# Mutating a minibinder along a strand of a Reelin domain-containing protein

A glutamate stood out at this site on the target, a Reelin domain-containing protein from the FCB group of bacteria. It sat in the middle of an otherwise hydrophobic stretch of beta strand, and a 65-residue minibinder was modelled with its own second strand alongside.

Target sequence: MPLRLALTGLAVLLIGLGYADGPPPAHTGGFGEPTCLSCHFDGELNAPGGSLAVDGLPSTYTPGQAYPLAIRLSRPGVQRGGFQLSARFADADHAGRQAGRFTTPGDRVATDLQADVVYVRHTPAGTMPLQDTLRWTFDWTAPEAAGGAIAIHVAANAANGDDSEFGDYIYALEAIIEAP

Starting binder: MQRFEFSLENGVLVSQANQPTRLSPRTRVKIRKEVKKQMGDGERVIVEVDETEDGEPKLKIEKLN

Folding the sequences together gives this model.
């Protein structure tokens, strides 16, 4: 009985280790989603000593316009990092629905589709910092049809380099882009 | 009463995510309108929110420097 419980516990931890290959979808902290904090035993969300930012967002979107975005995760001593992002309508009858589309050139960023929502995430090639900072770039194209304000949710992980979720720092933000 | 931190970054309202899922869409809209009226770019605020079932959500906004 104890050996079976130990093996079961190890299997759960091994499932969590998949974040280096890309996070599971729907882990942005938005719309009731978890972040990878649910896999940590000892951290707080947005702990001091690090930062998460999104560059390139407009205050008001133009339908159909592409916006180059950059995600920046910084924390002194970070050894690996990852992120996940979604863009969904924020308000009213469209709340939670996919807003726009993504283009992810290169091999550092990819997309996943789950329940009609597209999640942008890092790939294994996109996990190494430069000078304590990870930077991911991709294009977001605003939706063609009006659906109201758009919420961007980002969750990111600054890891200390071991193969477990323990000791990681999780950052998350919401940014609101107003409708035209 | 709940407390949330917001910043205005180049005209974009940014908050620490994991805002309690309990904020109604009506309250979120009210926060955005009130904060944008009162904030300049790069400023940060704390919003204290009291949602009631029978009335308008009550907001108290304190600027952080």
């Amino acid at each position: 009985m104890p050996l079976r419980l130990a093996l079961t516990g190890l299997a759960v931890l091994l499932i969590g280790l998949g974040y280096a290959d890309g996070p599971p979808p729907a882990h942005t902290g938005g719309f009731g989603e978890p972040t990878c904090l649910s896999c940590h035993f000892d951290g707080e969300l947005n702990a001091p000593g690090g930062s998460l930012a999104v560059d390139g967002l407009p205050s008001t979107y133009t339908p159909g316009q592409a916006y180059p975005l950059a995600i920046r995760l910084s924390r002194p001593g970070v050894q690996r990092g990852g992120f996940q992002l979604s863009a969904r309508f924020a308000d009213a009858d469209h709340a939670g629905r996919q807003a726009g589309r993504f283009t992810t050139p290169g091999d550092r960023v990819a997309t996943d589709l789950q329940a009609d929502v597209v999640y942008v995430r890092h790939t294994p090639a996109g996990t190494m910092p430069l000078q304590d900072t990870l930077r991911w770039t991709f294009d977001w194209t605003a939706p063609e049809a009006a659906g109201g304000a758009i919420a961007i949710h980002v969750a990111a992980n600054a890891a200390n380099g071991d193969d477990s979720e323990f000791g990681d720092y999780i950052y998350a933000l919401e940014a609101i882009i107003e409708a035209p | 009463m709940q407390r949330f931190e917001f910043s205005l970054e180049n005209g974009v309202l940014v908050s620490q995510a994991n805002q309690p899922t309990r904020l109604s869409p009506r309250t979120r809209v009210k926060i955005r309108k009130e904060v944008k009226k009162q904030m300049g770019d790069g400023e940060r605020v704390i919003v204290e929110v009291d949602e009631t079932e029978d009335g308008e959500p009550k907001l108290k906004i304190e600027k952080l420097n």

In the starting model, the backbones of binder Leu13 and Ser15 hydrogen-bonded to those of target Ile176 and Glu174, the glutamate in question. Binder Val12 rested against target Leu57 and Ala175. From the binder's helix, Arg32 lay against target Ile176 and formed salt bridges with Asp91 and Glu178, while binder Lys36 also paired with Glu178.

Nothing here was measured: the structures were computed, and every effect on binding was judged from how a structure predictor rated the interface. Each variant was built on and compared with the current lead, meaning the best design up to that point.

## Variant 1: glutamine 16 to threonine

Mutating glutamine 16 to threonine, on the binder's pairing strand, was predicted to be neutral. The glutamine had only grazed target Asn46, Ala172 and Leu173. Threonine settled against Leu173 and made a backbone hydrogen bond to Asn46, but the closer contact brought no clear advantage, and the starting design remained the current lead.

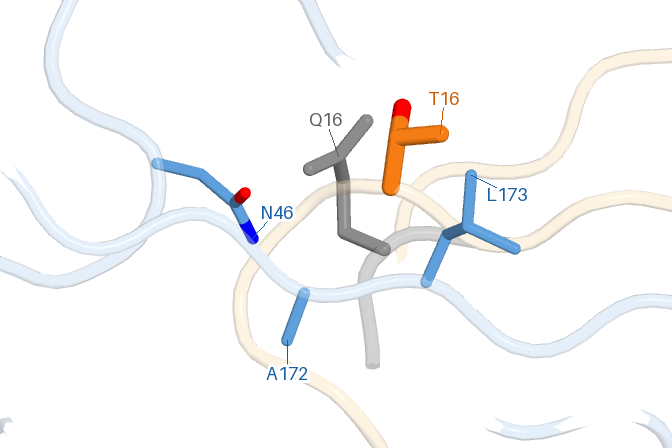
Glutamine 16 to threonine, with the old side chain in gray, the new one in orange, and target Asn46, Ala172 and Leu173 in blue. Each close-up shows one of several predicted models, with close polar atoms joined by dashes; the text follows the consensus of the predictions, so the two can differ.

## Variant 2: valine 12 to leucine and serine 15 to aspartate

Combining valine 12 to leucine with serine 15 to aspartate scored far below the current lead. The binder could no longer be placed reliably, so there were no new contacts to read. Leucine may have crowded the spot by target Leu57 and Ala175, or aspartate may have been repelled by Glu174, but this pair could not separate the two effects.

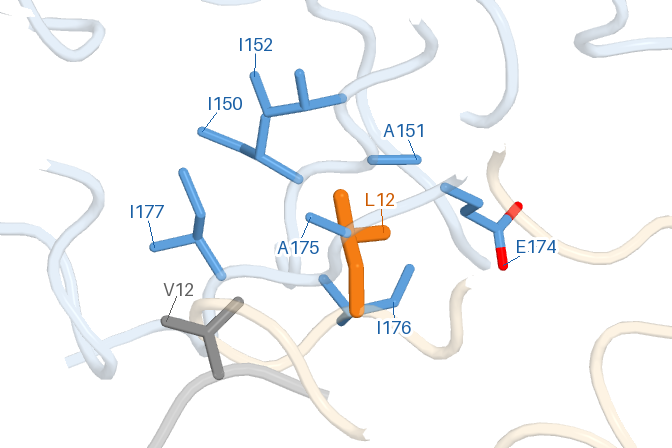
Valine 12 to leucine, with the variant overlaid on the earlier pose near target residues including Ile150, Ala175 and Ile177.

## Variant 3: glycine 11 to asparagine and leucine 13 to tryptophan

Changing glycine 11 to asparagine and leucine 13 to tryptophan was predicted to diminish binding. Binder Gly11 had sat in a loop skimming target Ser59, just before Leu13 paired with target Ile176. The variant's position on the target was uncertain. Glycine permits unusual backbone turns and tryptophan needs room, so either mutation might have disturbed the start of the strand.

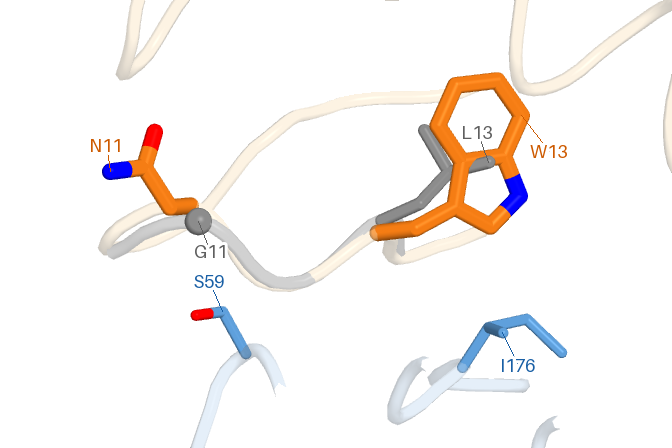
Glycine 11 to asparagine and leucine 13 to tryptophan, with target Ser59 and Ile176.

## Variant 4: valine 29 to alanine

Trimming valine 29 to alanine in the binder's helix scored about level with the current lead and was not kept. A faint contact with target Asp91 disappeared. Binder Lys36 also lost its salt bridge to target Glu178, while binder Arg32 came to lie against that glutamate. The valine apparently contributed little to the interface.

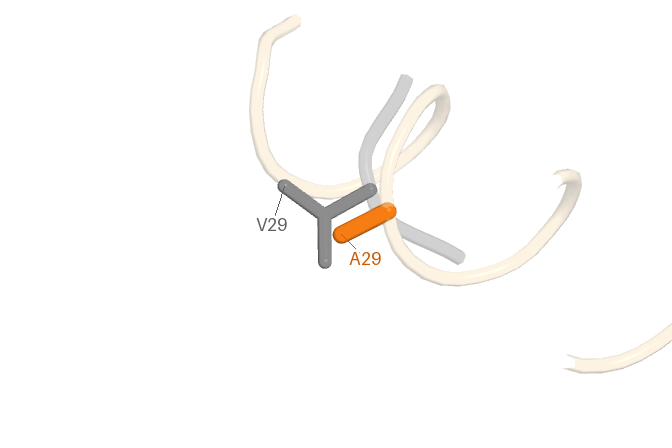
Valine 29 to alanine, with the old binder overlaid on the new pose and no target residue near enough to draw.

## Variant 5: alanine 17 to glycine

Replacing alanine 17 with glycine was predicted to leave binding about unchanged. The alanine had brushed target Leu45, Asn46 and the stretch from Ala172 to Glu174, whereas glycine kept only the light contacts with Leu45 and Asn46. A methyl group was probably too small to bury much surface here. The starting design still led.

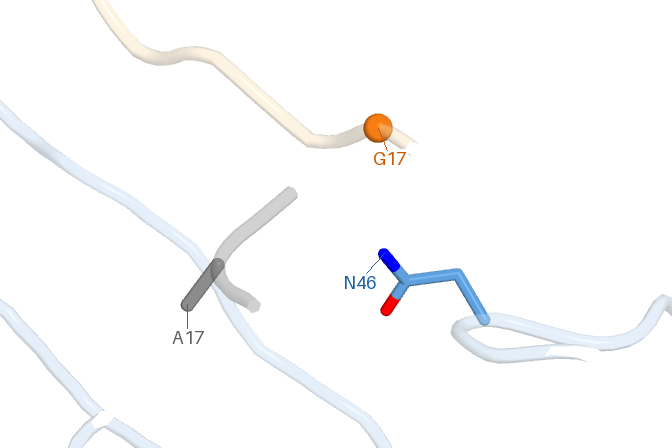
Alanine 17 to glycine beside target Asn46, with the old binder overlaid on the new pose.

## Variant 6: valine 14 to isoleucine and alanine 17 to isoleucine

The variant carrying valine 14 to isoleucine and alanine 17 to isoleucine was expected to be a stronger binder, and it became the current lead. Both strand positions went from glancing contact to real packing: Ile14 against target Leu173 and Ala175, and Ile17 against Ala172, Leu173 and Glu174.

Isoleucine favors strand geometry and offers more nonpolar surface than either original residue, which plausibly suited this hydrophobic stretch. Neither mutation was tried alone, so the credit belonged to the pair.

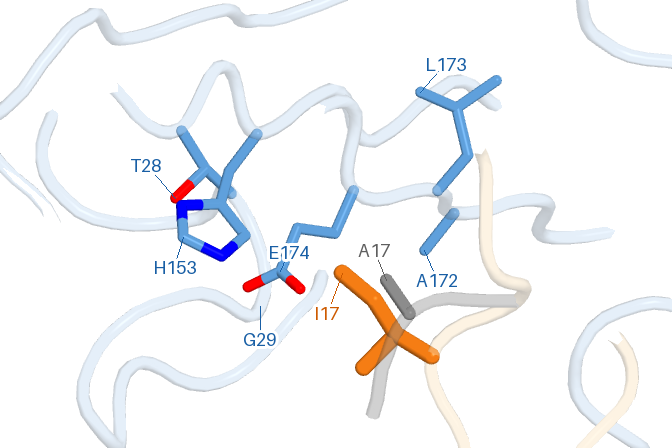
Alanine 17 to isoleucine among target residues including His153, Ala172, Leu173 and Glu174.

## Variant 7: isoleucine 17 to proline

Mutating the new isoleucine 17 to proline scored above the current lead. Proline gave up the isoleucine's packing but made a backbone hydrogen bond to target Asn46. Next door, binder Gln16 gained packing against target Leu173 and a hydrogen bond to the backbone of Ala172.

Proline often disrupts strands because it has no amide hydrogen to donate, although its carbonyl can still accept a bond. Here it lay beyond the paired segment, where its rigid ring may have held the chain in a useful shape. Ile14 and Pro17 were carried forward.

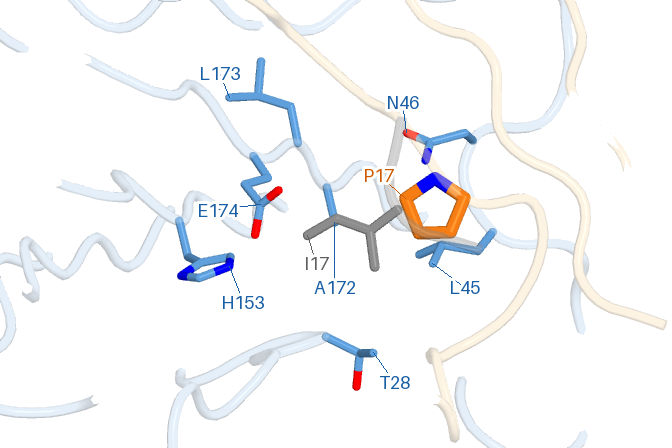
Isoleucine 17 to proline, with nearby target residues including Leu45, Asn46, Ala172 and Leu173.

## Variant 8: glutamine 16 to phenylalanine

Changing glutamine 16 to phenylalanine was predicted to be neutral, so glutamine stayed. The ring preserved packing against target Asn46 and Leu173 but could not reproduce the hydrogen bonds to Asn46 and Ala172. Either those bonds were worth little, or the larger nonpolar surface made up for them.

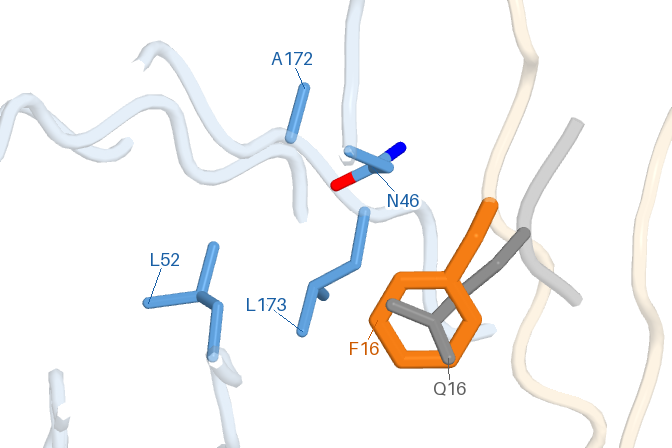
Glutamine 16 to phenylalanine, with target Asn46, Leu52, Ala172 and Leu173.

## Variant 9: valine 12 to phenylalanine and leucine 13 to asparagine

Together, valine 12 to phenylalanine and leucine 13 to asparagine were predicted to be strongly deleterious. In the current lead, Val12 nestled against target Leu57 and Ser59 while Leu13 paired with target Ile176. The variant yielded no trustworthy arrangement. An aromatic ring may have been too bulky, and asparagine is a poor strand former, so both were suspects.

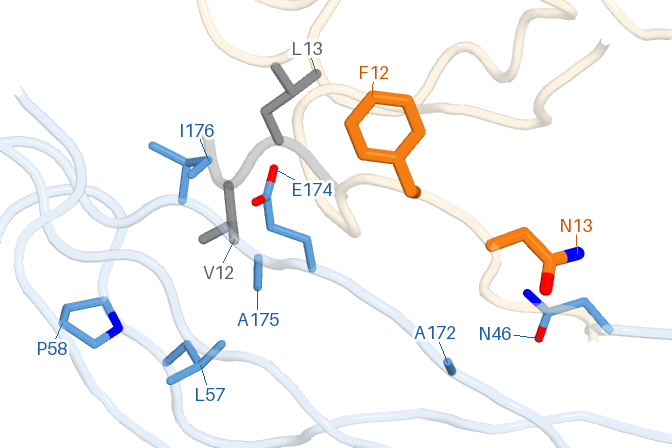
Valine 12 to phenylalanine and leucine 13 to asparagine, overlaid on the earlier pose with target residues including Leu57, Ala175 and Ile176.

## Variant 10: serine 15 to arginine

Mutating serine 15 to arginine scored below the current lead. Arginine kept the backbone bond to target Glu174 and added packing and a salt bridge with it, while binder Gln16 lost its hold on target Asn46 and Ala172. The long side chain may have unsettled the neighboring strand, at a cost that an exposed charge pair could not repay.

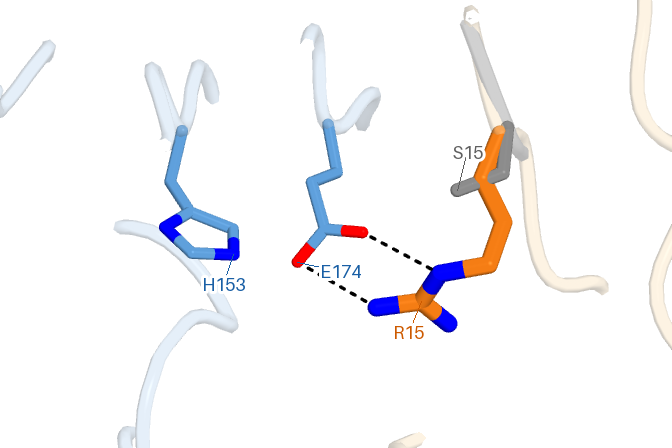
Serine 15 to arginine, with target His153 and Glu174.

## Variant 11: glutamine 16 to valine and arginine 32 to valine

With glutamine 16 to valine and arginine 32 to valine, the design was expected to be a weaker binder. Val16 hardly reached target Asn46, and Val32 lost the arginine's contact with target Ile176. The binder shifted, gaining some packing through Val12 and Pro17 but losing the bond from Pro17 to target Asn46 and the salt bridge from Lys36 to target Glu178. Shortening either side chain could have let it slide.

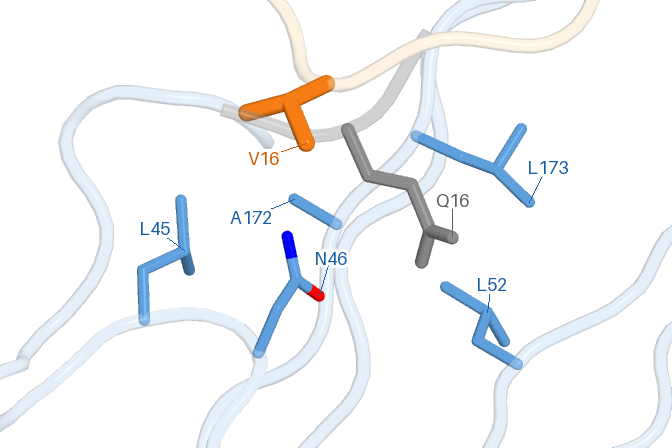
Glutamine 16 to valine, with target residues including Asn46, Ala172 and Leu173.

## Variant 12: serine 15 to aspartate

On its own, serine 15 to aspartate was predicted to diminish binding sharply. The backbone bond to target Glu174 survived, but it held the new carboxylate close to the glutamate's negative charge. Repulsion was the likely cause, which suggested that aspartate alone could have accounted for the drop in variant 2.

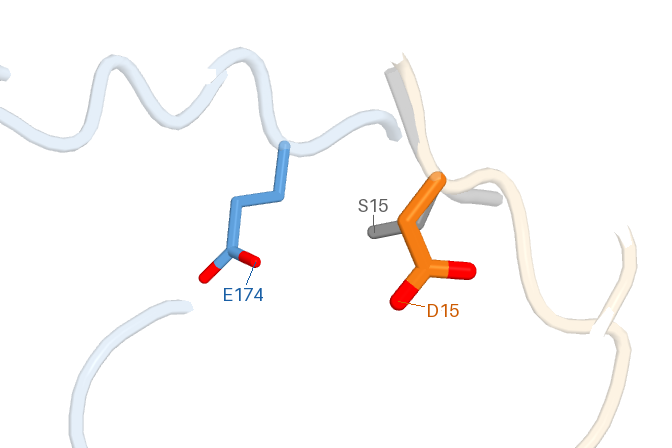
Serine 15 to aspartate beside target Glu174.

## Variant 13: serine 15 to lysine and threonine 21 to alanine

Pairing serine 15 to lysine with threonine 21 to alanine scored below the current lead. Like arginine, lysine formed a salt bridge with target Glu174 while binder Gln16 lost contacts with target Asn46 and Ala172. New packing by binder Val12 and Pro17 did not compensate. Loop position 21 made no lasting target contact in either form, so lysine seemed the likelier cause, though it was not isolated.

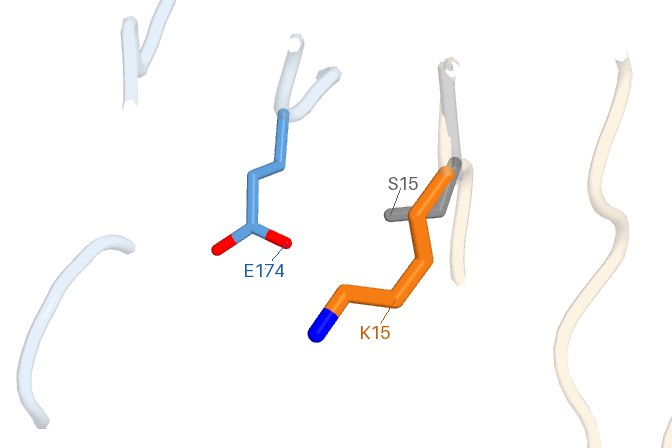
Serine 15 to lysine beside target Glu174.

## Variant 14: leucine 13 to tyrosine and serine 15 to valine

Leucine 13 to tyrosine plus serine 15 to valine was expected to give a much weaker binder. Both positions kept their backbone bonds, to target Ile176 and Glu174 respectively, and binder Gln16 lost its bond to target Ala172. That modest change in contacts did not explain so large a drop.

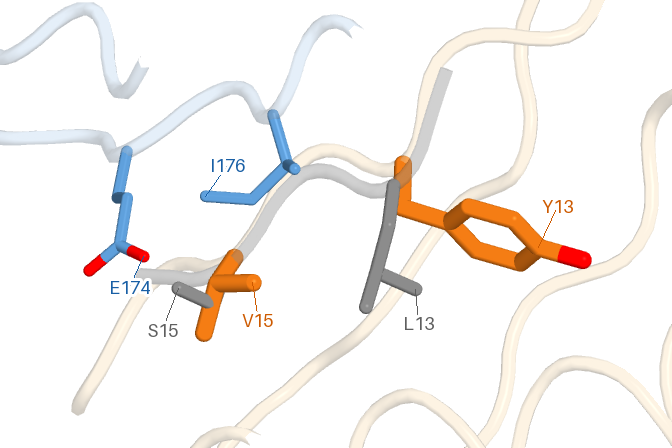
Leucine 13 to tyrosine and serine 15 to valine, with target Glu174 and Ile176.

## Variant 15: serine 15 to histidine and proline 25 to tyrosine

Introducing serine 15 to histidine and proline 25 to tyrosine was predicted to be deleterious. From the binder's helix, Tyr25 reached a patch the proline had not, lying against target Ala90, Asp91, Ala92 and Ala95 and bonding to the Ala92 backbone. His15 stayed paired with target Glu174, but binder Gln16 again let go of target Asn46 and Ala172. A cost at position 15 may have masked a useful tyrosine, or the tyrosine may not have helped at all.

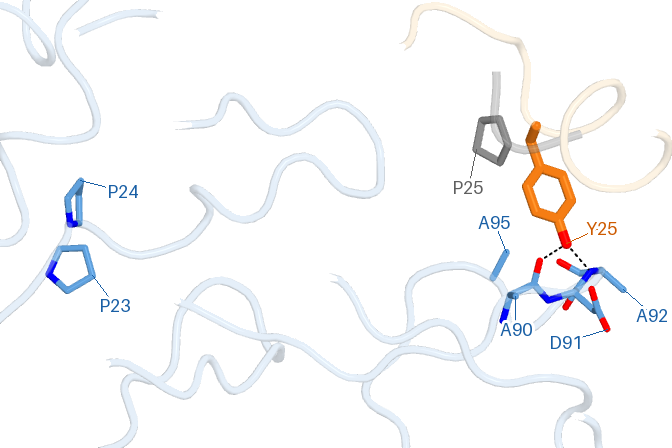
Proline 25 to tyrosine, with target residues including Ala90, Asp91, Ala92 and Ala95.

## Variant 16: leucine 13 to isoleucine and serine 15 to threonine

The combination of leucine 13 to isoleucine and serine 15 to threonine scored far below the current lead. Backbone pairing persisted, but the binder moved. Its Ile14 came away from target Leu173, and its Gln16 and Pro17 lost contacts with target Asn46, although others formed with Leu45, Ala90 and Ala175. Both new side chains branch right beside the backbone, which may have altered how the strand seated.

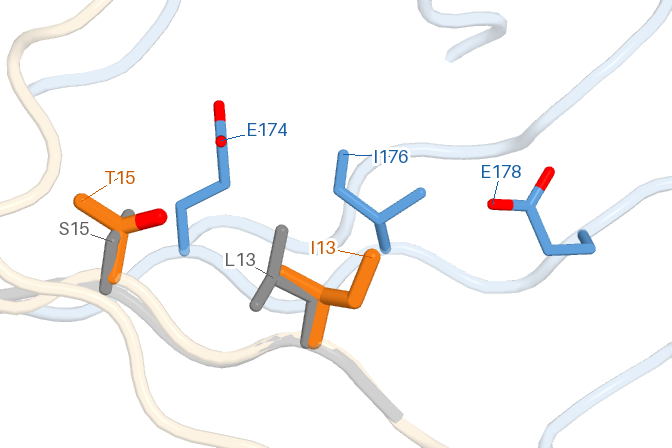
Leucine 13 to isoleucine and serine 15 to threonine, with target Glu174, Ile176 and Glu178.

## Variant 17: glutamate 34 to glutamine

Mutating glutamate 34 to glutamine in the binder's helix was predicted to be beneficial, and the mutation was kept. Neither residue made a consistent contact with the target, so contacts did not explain the gain. Removing a negative charge may have eased the approach to an acidic site, or it may have acted within the binder itself.

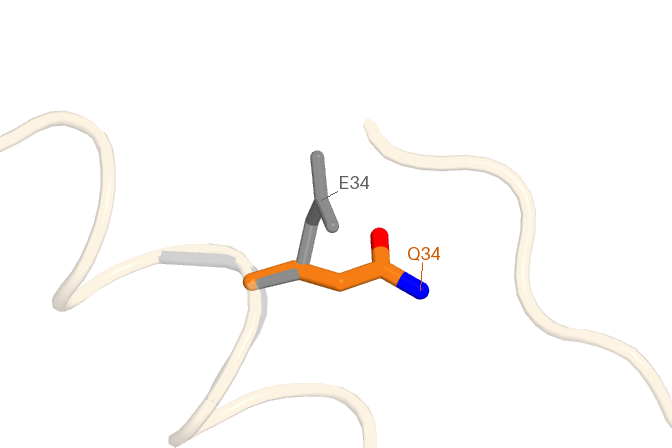
Glutamate 34 to glutamine, with no target residue near enough to draw.

## The resulting design

The best design overall was variant 17, which combined valine 14 to isoleucine, alanine 17 to proline and glutamate 34 to glutamine. It scored far above the starting binder, and its interface was predicted with confidence.

Final binder: MQRFEFSLENGVLISQPNQPTRLSPRTRVKIRKQVKKQMGDGERVIVEVDETEDGEPKLKIEKLN

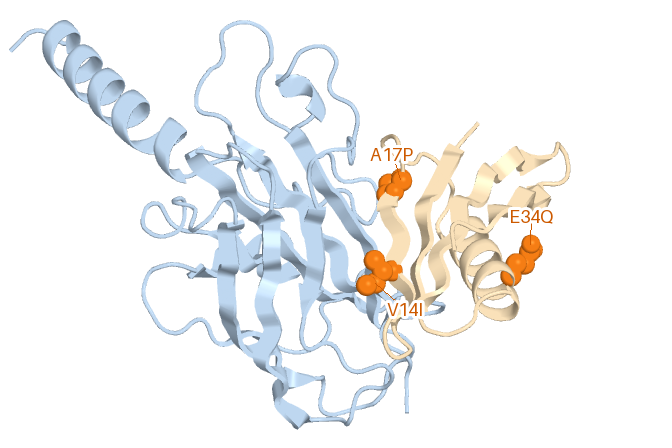
The whole final complex, with the target in pale blue, the binder in pale orange and the side chains that differ from the start as orange spheres.

## What the predictions favored

The favored binder paired its backbone with target Ile176 and Glu174 through positions 13 and 15, and set medium-sized aliphatic side chains beside those bonds: Val12 against target Leu57 and Ser59, and Ile14 against Leu173 and Ala175. Proline was the best residue tried at binder position 17, bonding to target Asn46, while position 16 tolerated polar or aromatic side chains that reached target Leu173.

Beyond the strand, binder Pro20 rested on target Leu37 in the final model. Basic residues on the helix met the target's acids, with Arg32 bridging to Asp91 and Glu174 and Lys36 to Glu178. Neutral glutamine was preferred to glutamate at binder position 34.

The predictions argued most clearly against a negative charge at binder position 15, opposite target Glu174. Small serine was favored there, since every variant that replaced it scored lower, even those that gained a salt bridge. Changes at binder positions 12 and 13 also fared poorly, though always alongside another mutation, so the safest reading was to keep Val12, Leu13 and Ser15 and avoid adding bulk at any of them.